# Fitting a minibinder to an NlpC family hydrolase

How can a small helical protein hold on to a surface where aromatic rings lie among charged and polar groups? Covering a ring with nonpolar atoms is usually favorable, but taking a polar group out of water costs energy unless it finds a new partner.

That problem is posed here by a cell wall-associated NlpC family hydrolase from Nocardioidaceae. All structures are modeled, so read every effect on binding as a prediction, not a measurement.

Target sequence: MSTIATRAAARLLVVPLLASASLFSSAPAAHADDPTGSSLVPAAEIAKDEAAEHPHHASGHDKAEEKAAKRVAKVMNTVRSRAGKPYVYGAAGPNAFDCSGLVQWVYRHVGKNLPRTSGAQAGATRRVRNPQVGDLVFFTSGGRVYHVGIYAGNHTLWHASRPGVPVRRDRIWTGSVFYGHVR

Starting binder sequence: QQESEAEKAFFAEFPEMKESFEMYVEFFRDIHPDSKLTDDELLEKFKNENKDEIEELKKEKEQ

Each variant carries one mutation in the template, the best binder up to that point.

## p.Phe27Gln

What happens when glutamine replaces phenylalanine in the binder's second helix?

Result: A predicted loss. Phe27 rests against the target's Tyr146, His147, Ser161 and Trp173, whereas the variant cannot be placed reliably. A polar amide probably suits this ring-lined patch poorly. The template keeps Phe27.

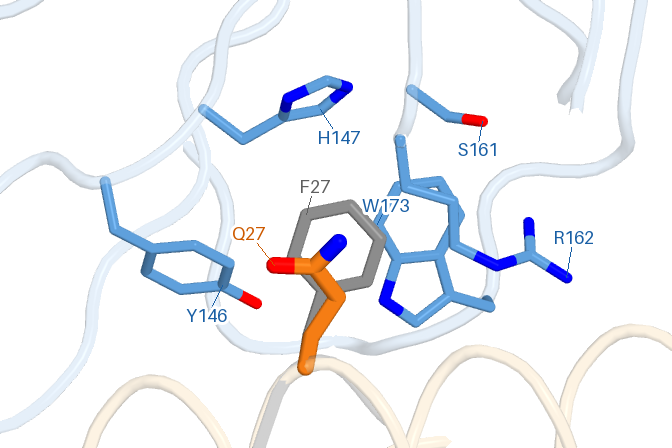
Close-up of p.Phe27Gln on the template's pose, with the old side chain gray, the new one orange and target residues, including Tyr146, His147 and Trp173, blue. The close-ups each come from a single predicted structure, whose polar contacts are dashed; the text goes by what most predictions agree on, which may be fewer bonds.

## p.Asp30Phe

How does phenylalanine fare in place of aspartate, further along that helix?

Result: The mutation is predicted to be helpful. Asp30 has no lasting partner, while Phe30 meets the target's Pro35, Arg162 and Pro163. Proline and arginine both offer good surfaces for a ring, which may outweigh the salt bridge lost between binder Glu19 and target Arg168 as the binder moves. This variant becomes the template.

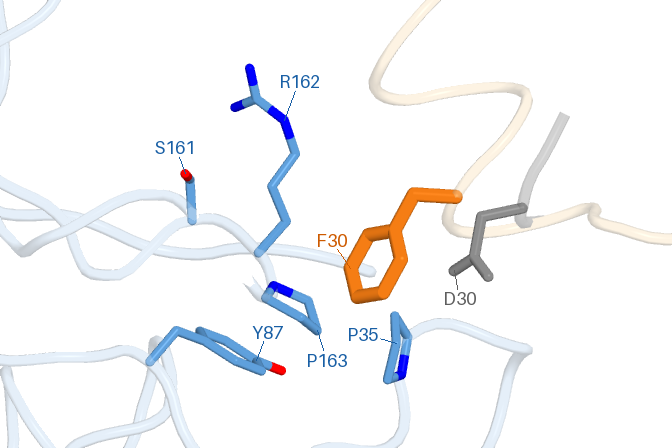
p.Asp30Phe beside target Pro35, Arg162 and Pro163.

## p.Ser20Asp

What follows from putting a negative charge earlier in the second helix?

Result: The model gives a predicted gain. Ser20 hydrogen-bonds to target Arg171 and touches Trp173. In an adjusted pose, Asp20 keeps the tryptophan contact and forms salt bridges with the target's Arg7, Arg11 and Arg171, although binder Glu53 gives up its own bridge to Arg171. The carboxylate appears well matched to this positive cluster, and Asp20 joins Phe30 in the template.

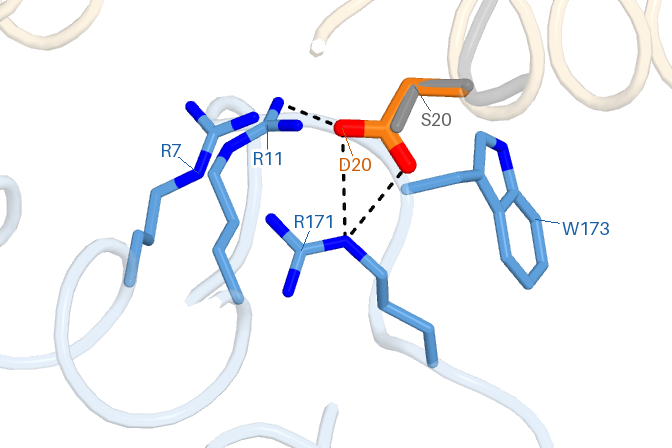
p.Ser20Asp on the new pose, with target Arg7, Arg11, Arg171 and Trp173.

## p.Asn50Val

What does valine do in place of asparagine in the binder's third helix?

Result: A large predicted loss. Asn50 hydrogen-bonds to the backbone of target Gly175; valine's side chain cannot, and instead leans on Thr174. The binder also shifts, separating its Asp20 from target Arg11 and its Tyr24 from Trp173. The amide may help fix the whole orientation, and it stays.

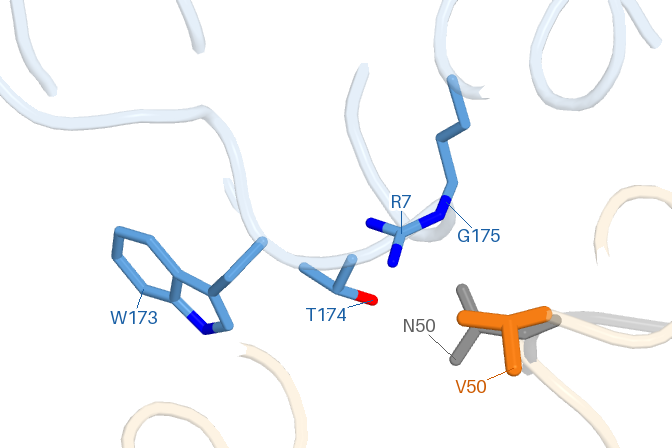
p.Asn50Val near target Trp173, Thr174 and Gly175.

## p.Met23Glu

How does the second helix respond to glutamate in place of methionine?

Result: This is predicted to be harmful. Met23 lies against the target's Asp170 and Trp173. Glu23 still touches Trp173 and gains a salt bridge to target Arg162, but brings its negative charge close to Asp170. Repulsion, perhaps with poorer nonpolar cover for the tryptophan, seems to outweigh the new pairing. Met23 is retained.

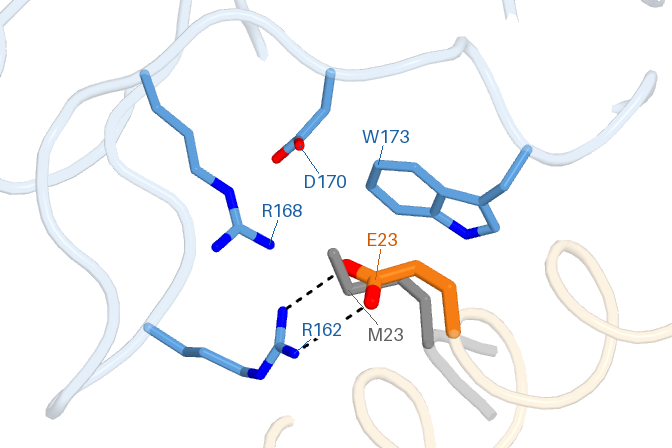
p.Met23Glu among target Arg162, Asp170 and Trp173.

## p.Asn50Leu

What is the effect of leucine at binder position 50?

Result: The predicted loss is large. No dependable binding arrangement emerges. Leucine is close to asparagine in shape but, like valine, has no side-chain group to bond with the backbone of target Gly175. Both variants suggest that polar chemistry matters here, and the template keeps Asn50.

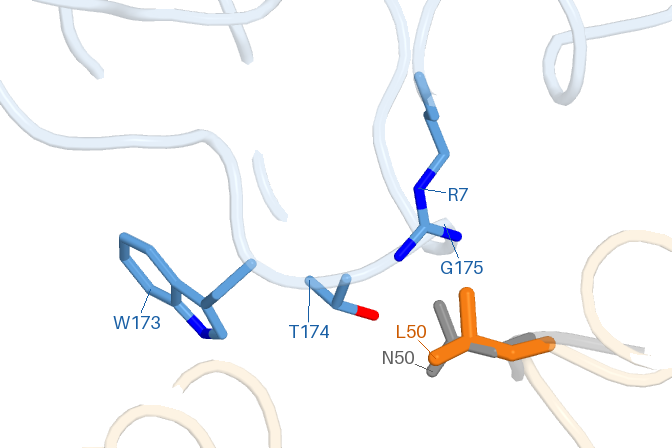
p.Asn50Leu on the template's pose, near target Thr174 and Gly175.

## p.Glu49Lys

What comes of reversing the charge at the neighboring third-helix position?

Result: The reversal is predicted to be very harmful. Glu49 hydrogen-bonds to the target's Thr174 and Ser176, and with lysine the model settles on no clear pose. Lysine donates hydrogen bonds but cannot accept them, so this loop probably needs an acceptor. Glu49 remains.

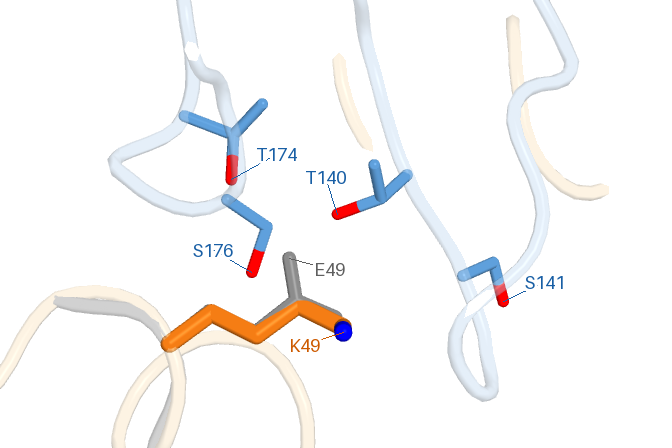
p.Glu49Lys on the template's pose, beside target Thr174 and Ser176.

## p.Glu26Met

How does methionine compare with glutamate at position 26 of the second helix?

Result: It brings a large predicted loss. Glu26 both lies along target Arg162 and forms a salt bridge with it, while the variant's placement is uncertain. Methionine offers similar length without the charge, suggesting that the ion pair is important. The template is unchanged.

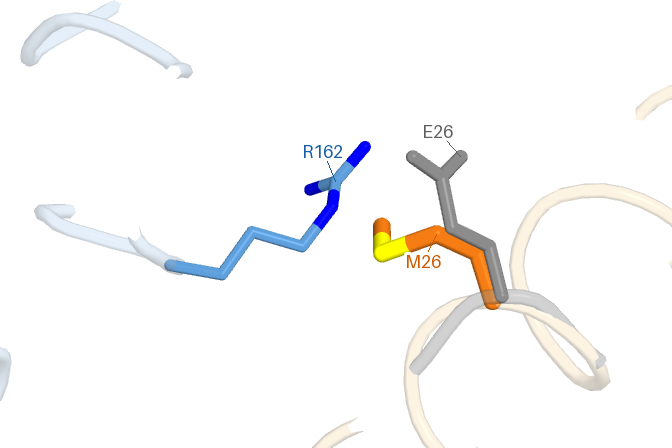
p.Glu26Met on the template's pose, next to target Arg162.

## p.Phe30Tyr

What does adding a hydroxyl to the ring at binder position 30 do?

Result: The addition is predicted to be harmless, with no clear benefit. Tyr30 meets the target's Arg162 and Pro163 just as Phe30 does, so the shared ring is probably what counts. The binder shifts and its Glu53 parts from target Arg7, at little apparent cost. Phe30 stays in the template.

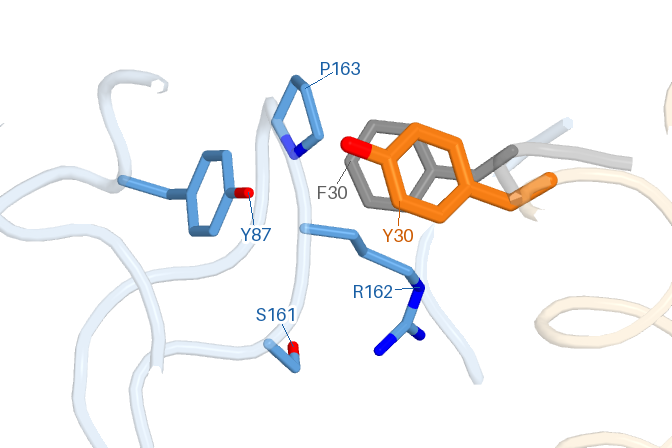
p.Phe30Tyr with target Tyr87, Arg162 and Pro163.

## p.Asp20Trp

How does tryptophan fare at binder position 20?

Result: A large predicted loss follows. Asp20 pairs with the target's Arg7, Arg11 and Arg171, but the tryptophan variant finds no convincing fit. Losing the charge and adding bulk could both contribute, since small, neutral serine does allow a pose. Asp20 is kept.

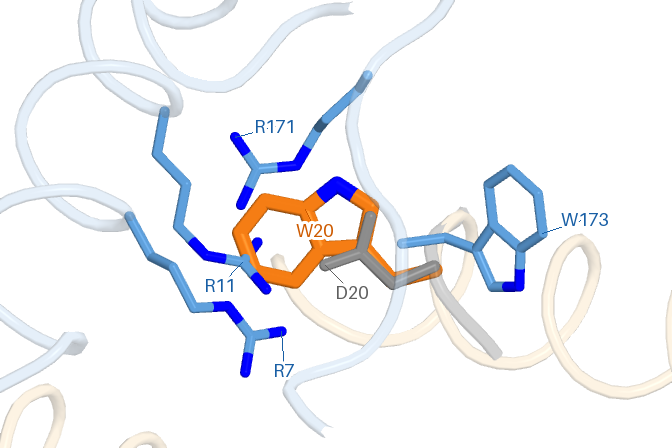
p.Asp20Trp on the template's pose, with target Arg7, Arg11, Arg171 and Trp173.

## p.Phe30Ser

What happens with serine at binder position 30?

Result: Serine is predicted to be very harmful. Of the ring's target partners, it keeps Arg162 but loses Pro163, probably because it is too small to span them. As the binder moves, its Glu49 also loses the hydrogen bond to target Thr174. The template retains Phe30.

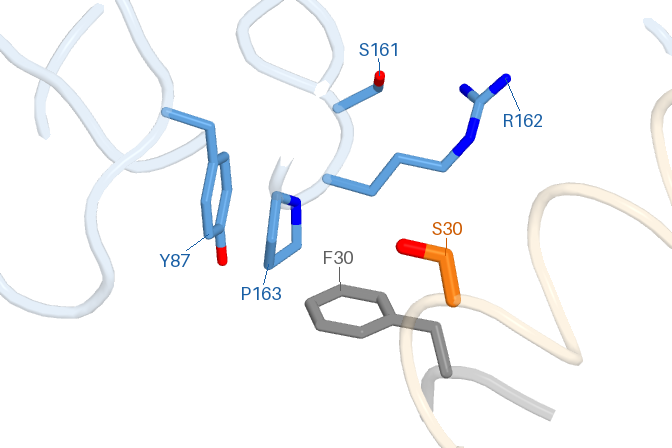
p.Phe30Ser beside target Arg162 and Pro163.

## p.Phe27Met

What does methionine do in place of the ring at binder position 27?

Result: A large predicted gain. In a shifted pose, Met27 keeps phenylalanine's contacts with the target's His147, Ser161 and Trp173, and trades Tyr146 for Arg162. A flexible nonpolar chain may follow this surface better than a rigid ring, though the contacts alone do not explain so large an effect. Met27 enters the template alongside Asp20 and Phe30.

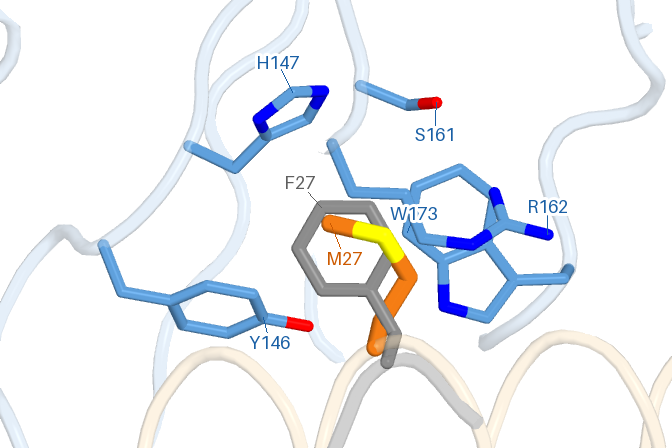
p.Phe27Met among target Tyr146, His147, Ser161, Arg162 and Trp173.

## p.Met27Val

How does valine compare at the same position?

Result: The exchange is a predicted loss. Val27 touches the target's Tyr146 and Trp173 but misses His147, Ser161 and Arg162, which Met27 reaches. Nonpolar character alone seems insufficient without length, and valine is also less favorable in helices. Met27 stays.

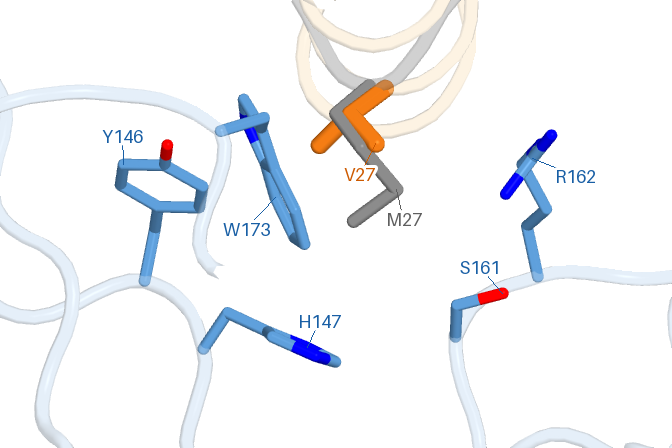
p.Met27Val with target Tyr146, His147, Ser161, Arg162 and Trp173.

## p.Phe30Met

What is the effect of methionine at binder position 30?

Result: Here methionine is predicted to be harmful. In the current template, Phe30 contacts the target's Tyr87, Arg162 and Pro163, of which Met30 keeps only Arg162. The binder repositions, and its Met27 leaves target Ser161 while meeting Tyr146. A flat ring appears to cover this patch better than a slender chain, so Phe30 remains.

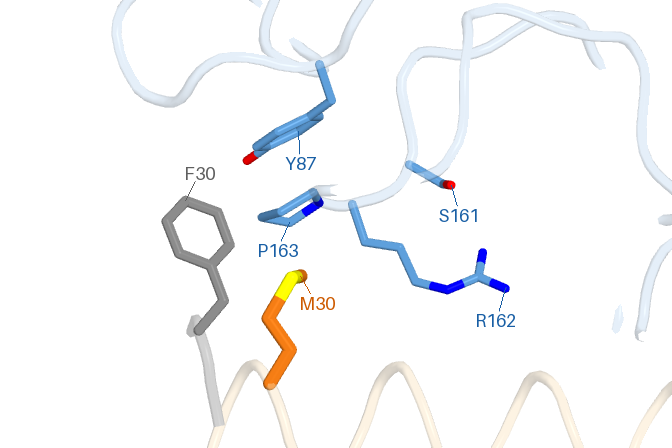
p.Phe30Met near target Tyr87, Arg162 and Pro163.

## p.Tyr24Gln

What follows when glutamine replaces tyrosine in the middle of the second helix?

Result: The variant shows a large predicted loss. Tyr24 sits against target Trp173, whereas Gln24 only grazes Trp173 and Thr174 in an altered pose. The smaller, polar side chain probably leaves the tryptophan poorly covered. The template keeps Tyr24.

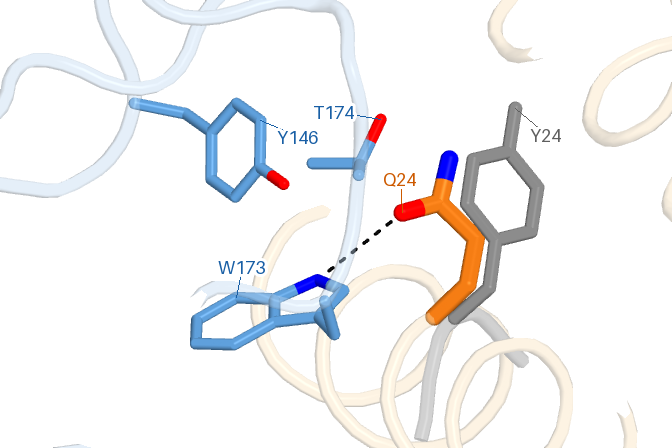
p.Tyr24Gln beside target Tyr146, Trp173 and Thr174.

## The resulting binder

The best design is p.Ser20Asp + p.Phe27Met + p.Asp30Phe, a large predicted gain over the start, with a confidently modeled interface.

Final binder sequence: QQESEAEKAFFAEFPEMKEDFEMYVEMFRFIHPDSKLTDDELLEKFKNENKDEIEELKKEKEQ

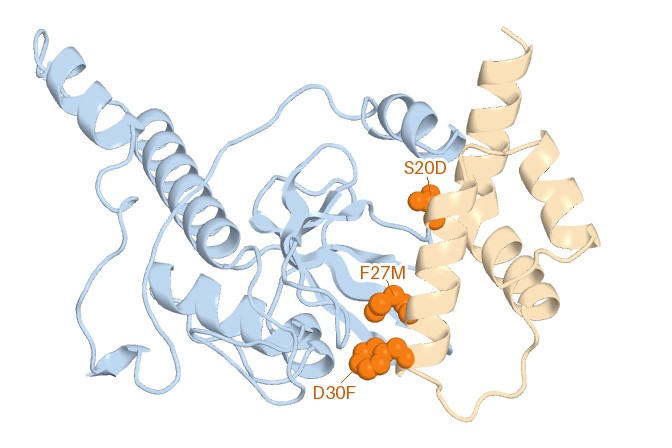
The final complex, with the target pale blue, the binder pale orange and side chains that differ from the start as orange spheres.

## What this target wants

The predictions favor nonpolar cover for target Trp173, supplied by the binder's Met23, Tyr24 and Met27. Position 27 does best with a long, flexible, nonpolar side chain that also reaches target His147, Ser161 and Arg162. Position 30 needs an aromatic ring, phenylalanine or tyrosine, against target Arg162 and Pro163.

Around this core, the models prefer acidic binder residues facing arginines: Asp20 with target Arg11 and Arg171, and Glu26 with Arg162. On the third helix, Glu49 and Asn50 provide hydrogen bonds to the target loop at Thr174 and Gly175.

The predictions argue against a negative charge at binder position 23, near target Asp170, and against glutamine at 24 or 27, valine at 27, or a nonaromatic side chain at 30. They also disfavor tryptophan at 20, lysine at 49, and nonpolar replacements for Glu26 or Asn50.